The target was the bacterial ribonuclease VapC: MAIIADAGGVYGLLNRRDSAHAKLRAAVEQARDRIVIPAPVLGEIDYLLRARIGTQALLRFLSDVQIGAFNVEPLTTNDLERCSALMAKYSNLDLGLNNASVVAIAERLHSRRILTVDERDFRAVVPSSGKPFRLLPADDSPG

The starting binder was a 113-residue nanobody: QVQLQESGGGLVQPGGSLRLSCAASGTTVNIYAMGWYRQAPGKERELVASIHNDGSTKYAESVEGRFTISRDNVKNTLYLQMNSLKPEDTAMYYCRDVFLFSWGQGTQVTVSS

Residues are numbered sequentially along each chain, not by an antibody scheme. All structures and changes in binding described here were computed, and none was measured in the lab.

The site on VapC comprised helical residues, including Leu13, Arg25, Val28, Glu29, Arg60, Ser63, Asp64, Gln66 and Ile67, together with neighbouring loops and the strand residue Ile35. In the starting model, the nanobody's Tyr32 (CDR1) lay against target Val28, Ile35 and Ala69, while its CDR2 reached target Glu29, Arg32, Arg34 and Ile67. CDR3 placed Val98, Phe99 and Phe101 on the helical surface, and framework residues Tyr37 and Leu47 met the target between Ser63 and Ile67. Each step mutated the best design up to that point, called the parent.

Step 1 combined M34L in CDR1 with K58H in CDR2, and the variant was predicted to bind more weakly. The nanobody's Met34 had only grazed target Ile67, whereas its Lys58 had donated a hydrogen bond to the backbone of target Gln66. The shorter histidine may not have reached that far, but the variant could not be placed reliably on the target, and either mutation could have been responsible. The parent was retained.

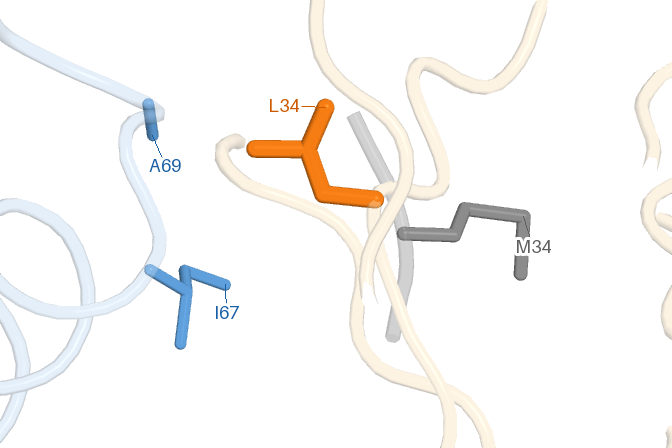
M34L is shown beside target Ile67 and Ala69, with the old side chain in gray, the new one in orange and target residues in blue. Each close-up shows one of several predicted models, with close polar atoms joined by dashes; the discussion ignores those that don't recur across predictions.

Step 2 introduced V98I and F101G in CDR3, and predicted binding was weaker. In the parent, Val98 rested on target Asp64 and Ala69, and Phe101 lay against target Arg60. Isoleucine adds bulk and glycine removes the ring altogether, so crowding and lost packing were both plausible. The model gave no dependable arrangement of the complex, and both mutations were discarded.

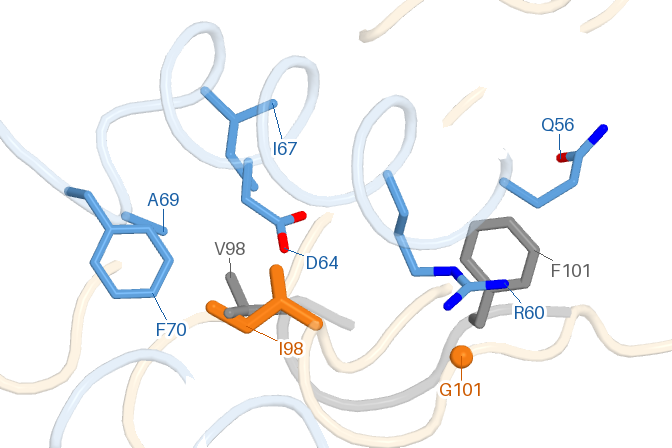
V98I and F101G are shown with target residues including Arg60, Asp64, Ile67 and Ala69.

In step 3, D54Y in CDR2 gave stronger predicted binding. The aspartate had formed a salt bridge with target Arg34, while the tyrosine lay across target Arg32, Asp33 and Arg34. An aromatic ring can rest on the long side chains of arginines, which may have outweighed the loss of an exposed charge pair here. Elsewhere, the nanobody's Asp97 gained a salt bridge with target Arg25 and its Phe99 reached Val28, although its Ser56 lost a hydrogen bond to Arg34 and CDR1 lost some contact with Ala69. This variant became the parent.

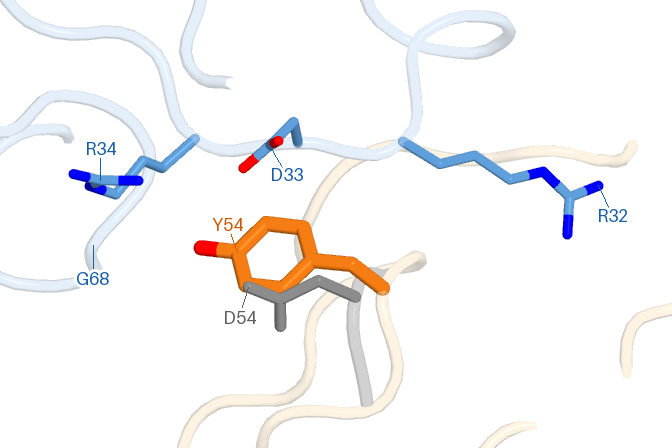
D54Y is shown with target Arg32, Asp33, Arg34 and Gly68.

Step 4 paired V98E with F99A in CDR3, and predicted binding was much weaker. Val98 had been seated against target Asp64, Ile67 and Ala69, and Phe99 against target Leu13, Arg25 and Val28. Glutamate would bring a negative charge next to Asp64, and alanine would leave a largely hydrophobic patch uncovered. Either could explain why no reliable complex emerged, and the parent was kept.

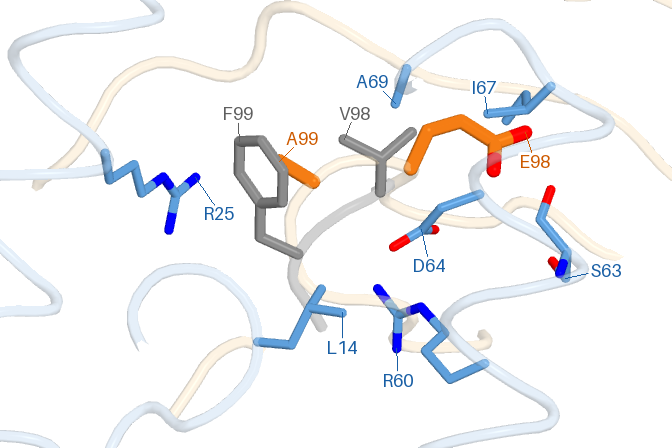
V98E and F99A, laid onto the parent's pose, are shown with target residues including Leu14, Arg25, Asp64 and Ala69.

With T27P in CDR1 and L100I in CDR3, step 5 left predicted binding essentially unchanged. Neither threonine nor proline at nanobody position 27 touched the target consistently. Position 100 bonded to target Arg60 through its backbone, which isoleucine did just as leucine had. Some contacts shifted, with gains at target Glu29 and loss of the salt bridge to Arg25, but the mutations were not carried forward.

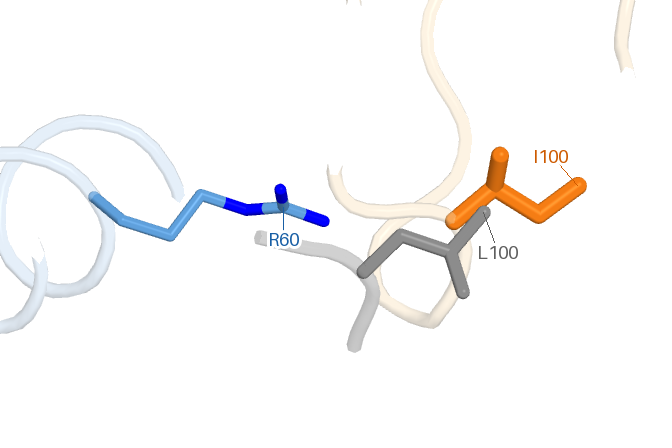
L100I is shown next to target Arg60.

The step 6 variant, carrying N53Y in CDR2 and V98I in CDR3, was predicted to bind far more weakly. The nanobody's Asn53 had hydrogen-bonded to the backbone of target Glu29 while lying against Arg32, a geometry that a large ring would be unlikely to reproduce. Isoleucine again enlarged the side chain facing target Asp64, Ile67 and Ala69. The binding position became uncertain, the two effects could not be separated, and the parent stood.

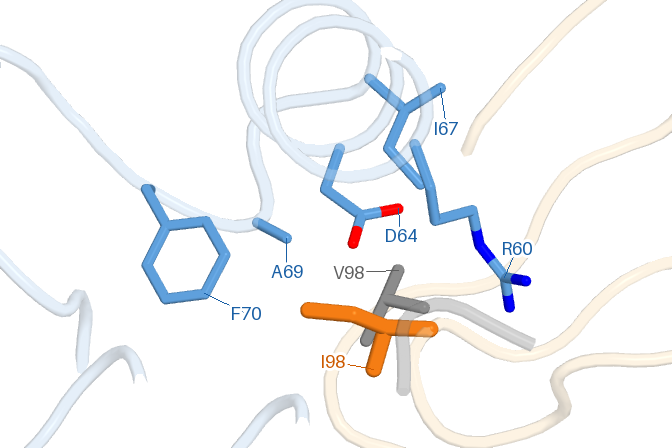
V98I is shown with target Arg60, Asp64, Ile67, Ala69 and Phe70.

Step 7 made H52L in CDR2 and V98K in CDR3, and predicted binding was again much weaker. His52 had hydrogen-bonded to the backbone of target Ile67 and touched Gly68, and a leucine side chain cannot form such a bond. Lysine at position 98 might have paired with target Asp64, but would also have put a long, charged chain against nonpolar Ile67 and Ala69. No trustworthy pose was available to test these ideas, and the pair was dropped.

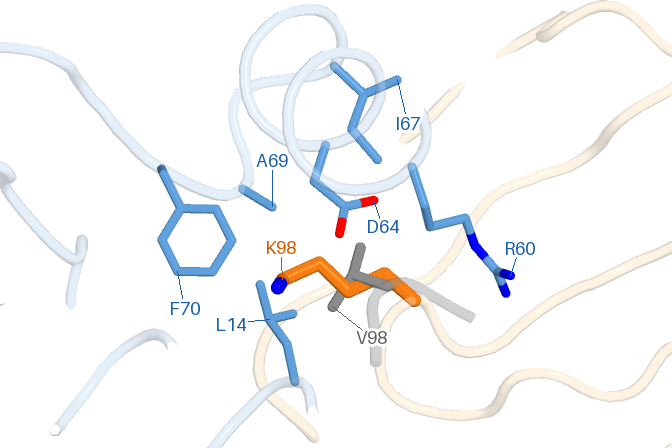
V98K is shown with target residues including Arg60, Asp64, Ile67 and Ala69.

In step 8, V29E in CDR1 and F99R in CDR3 greatly weakened predicted binding. The nanobody's Val29 had been in marginal contact with target Glu29, so glutamate risked repulsion there. Arginine at position 99 likewise put a positive charge near target Arg25 and removed the ring from Leu13 and Val28. These explanations remained tentative because the variant had no well-defined placement. The parent was unchanged.

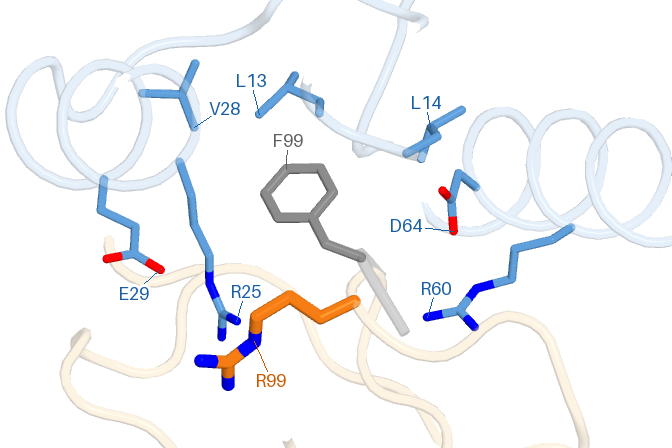
F99R, laid onto the parent's pose, is shown with target residues including Leu13, Leu14, Arg25 and Val28.

Step 9 introduced D97Y and F101Y in CDR3, and the variant was predicted to bind more tightly. Tyr97 gave up the aspartate's salt bridge with target Arg25 and made no persistent contact of its own. Tyr101 lay on target Leu14 and Arg60, as phenylalanine had. These direct contacts did not explain the gain, which may have come from a resettling of the loop: the nanobody's Phe99 exchanged contact with target Val28 for Ala69, and its Arg96 was no longer close to the like charge of target Arg60. Both mutations passed into the new parent.

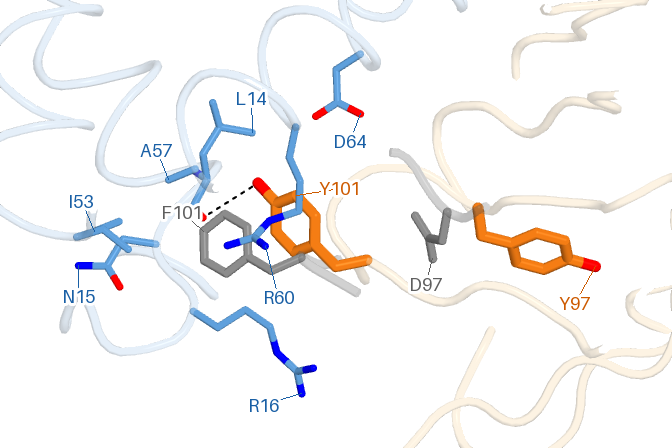
D97Y and F101Y are shown with target residues including Leu14, Asn15, Arg16 and Arg60.

For step 10, Y54D in CDR2 was combined with F99L in CDR3, and predicted binding was far weaker. Asp54 had no lasting contact with the target loop that tyrosine had covered. Phe99 had spanned target Leu13, Leu14, Arg25, Ala69 and Phe70, whereas leucine only brushed Arg25, suggesting that hydrophobicity without the ring's size and shape was not enough. Hydrogen bonds to the backbone of target Glu29 and Ile35 were also lost, and the nanobody's Arg96 again approached target Arg60. Neither mutation was kept.

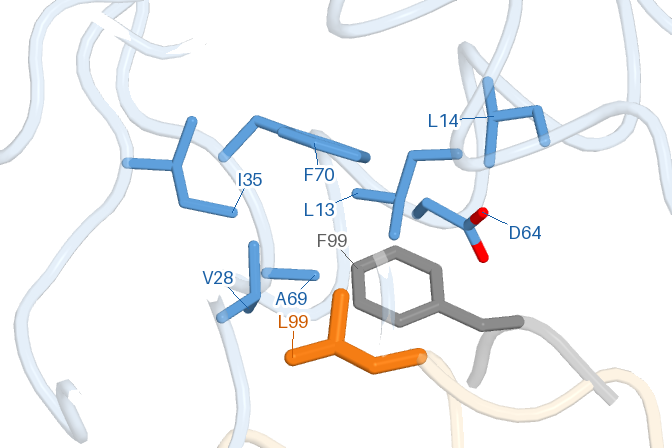
F99L is shown with target residues including Leu13, Leu14, Ala69 and Phe70.

Step 11 tested N53M alone in CDR2, and the variant was predicted to bind much more weakly. Methionine still lay against target Arg32, but the hydrogen bonds from position 53 to target Glu29 and Arg32 disappeared, as did the bond from the nanobody's Asn30 to Glu29. The small amide therefore appeared to anchor this edge of the interface in a way that packing could not replace. Asn53 was retained.

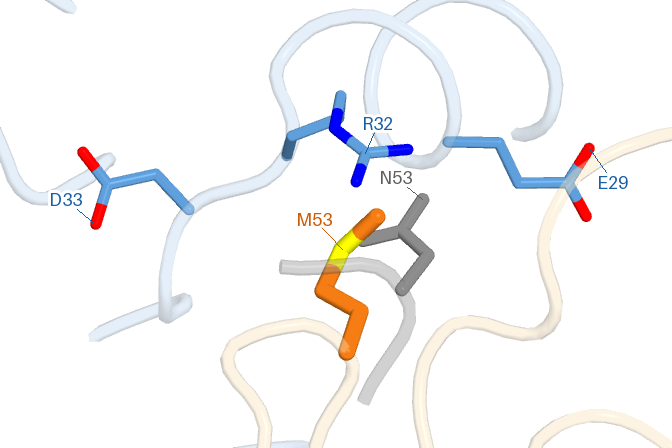
N53M is shown with target Glu29, Arg32 and Asp33.

In step 12, R96K and Y101E in CDR3 produced no clear change in predicted binding. Lys96 preserved the salt bridge with target Asp64 and lay against Ser63 and Ile67, but lacked arginine's hydrogen bond to Ser63. Glu101 lost contact with target Leu14 and instead formed a salt bridge with Arg60. The gains and losses may have balanced, and the parent was not replaced.

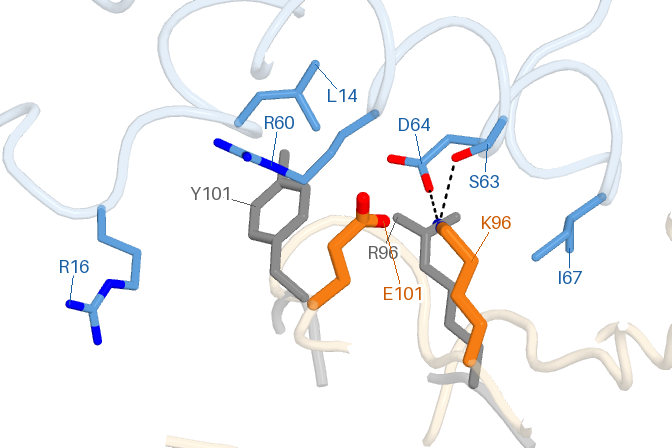
R96K and Y101E are shown with target residues including Leu14, Arg60, Ser63 and Asp64.

Step 13 made the single CDR2 mutation Y54S, which weakened predicted binding. Serine made only a glancing contact with target Arg32, where tyrosine had covered Arg32 through Arg34. The nanobody's neighbouring His52 also lost its contacts with target Gly68. The ring thus seemed to contribute useful packing in this parent, and it was kept.

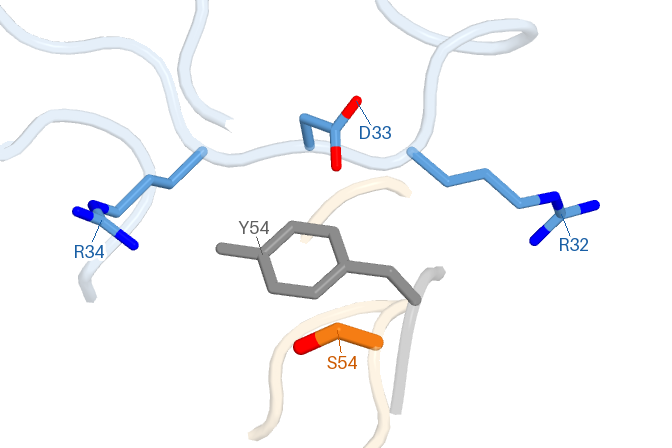
Y54S is shown with target Arg32, Asp33 and Arg34.

With Y54E in CDR2 and R96Q in CDR3, predicted binding in step 14 was much weaker. The first mutation removed the ring from the target's Arg32 loop. The second removed the positive charge that had paired with target Asp64, which lysine had conserved in step 12. Loss of that salt bridge was a plausible cause, although the mutations were not separated and the complex could not be modelled with confidence. Both were discarded.

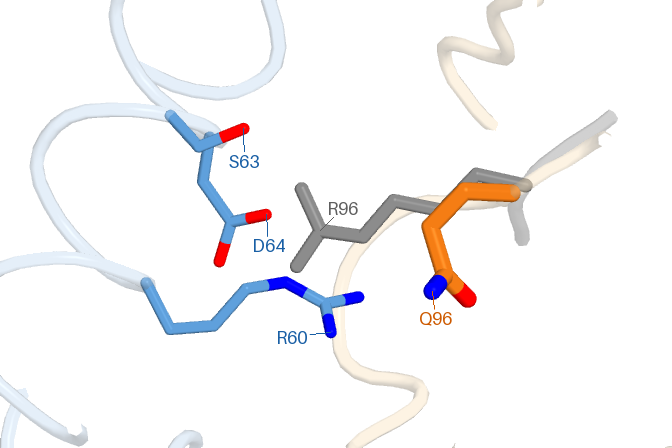
R96Q is shown with target Arg60, Ser63 and Asp64.

Step 15 combined V29N in CDR1 with Y54D in CDR2, and the variant was predicted to bind far more tightly. The nanobody's Asn29 made no consistent target contact, and its Asp54 merely skimmed target Arg32 without restoring the original salt bridge. Elsewhere, its Tyr37 gained a hydrogen bond to target Gln66 and contact with Ile67, and its Arg96 bonded to the backbone of target Arg60. However, His52 lost its contacts with target Gly68, much as in step 13, so the contacts did not account for the size of the gain. Neither mutation could be credited alone, but the contrast with step 10 suggested that the effect of Y54D depended on the accompanying change. Both were adopted.

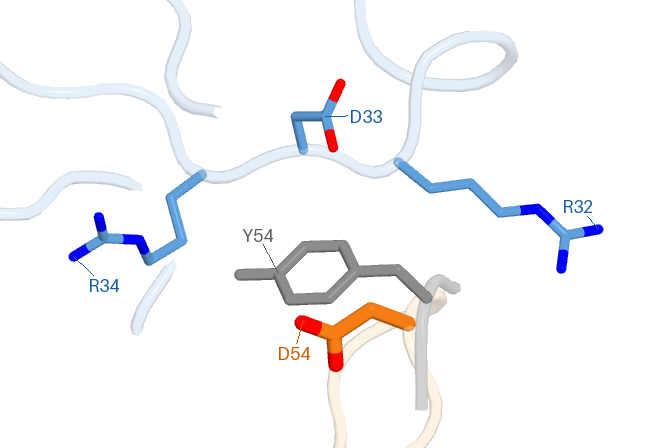
Y54D is shown with target Arg32, Asp33 and Arg34.

The step 15 variant was the best design overall: QVQLQESGGGLVQPGGSLRLSCAASGTTNNIYAMGWYRQAPGKERELVASIHNDGSTKYAESVEGRFTISRDNVKNTLYLQMNSLKPEDTAMYYCRYVFLYSWGQGTQVTVSS

It differed from the start by V29N, D97Y and F101Y, with position 54 returned to aspartate. Its interface was modelled with confidence, and it was predicted to bind far more tightly than the starting nanobody.

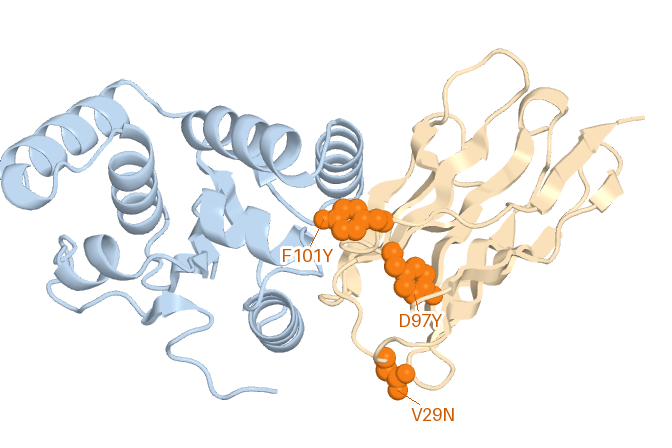
The final complex is shown with the target in pale blue, the nanobody in pale orange and the side chains that differ from the start as orange spheres.

Taken together, the predictions favored a CDR3 with a positive residue at position 96 facing target Asp64, a compact valine at 98 against target Ile67 and Ala69, and phenylalanine at 99 over the hydrophobic patch around target Leu13, Leu14 and Phe70. Position 101 suited a side chain able to engage target Arg60, with tyrosine preferred and glutamate tolerated alongside Lys96. Asn53, hydrogen-bonded to the backbone of target Glu29, had the clearest support from a single mutation. The nanobody's Asn30, Tyr32, Tyr37, Leu47, Ser50 and Lys58 completed the interface, although none was tested alone. Position 54 depended on context, with tyrosine favored over aspartate or serine in single mutations but aspartate present with Asn29 in the best design. The predictions argued against bulky or nonpolar replacements for Asn53 and, with the caveat that these were always tested in pairs, against enlarging or charging Val98, removing the ring of Phe99 or neutralizing position 96.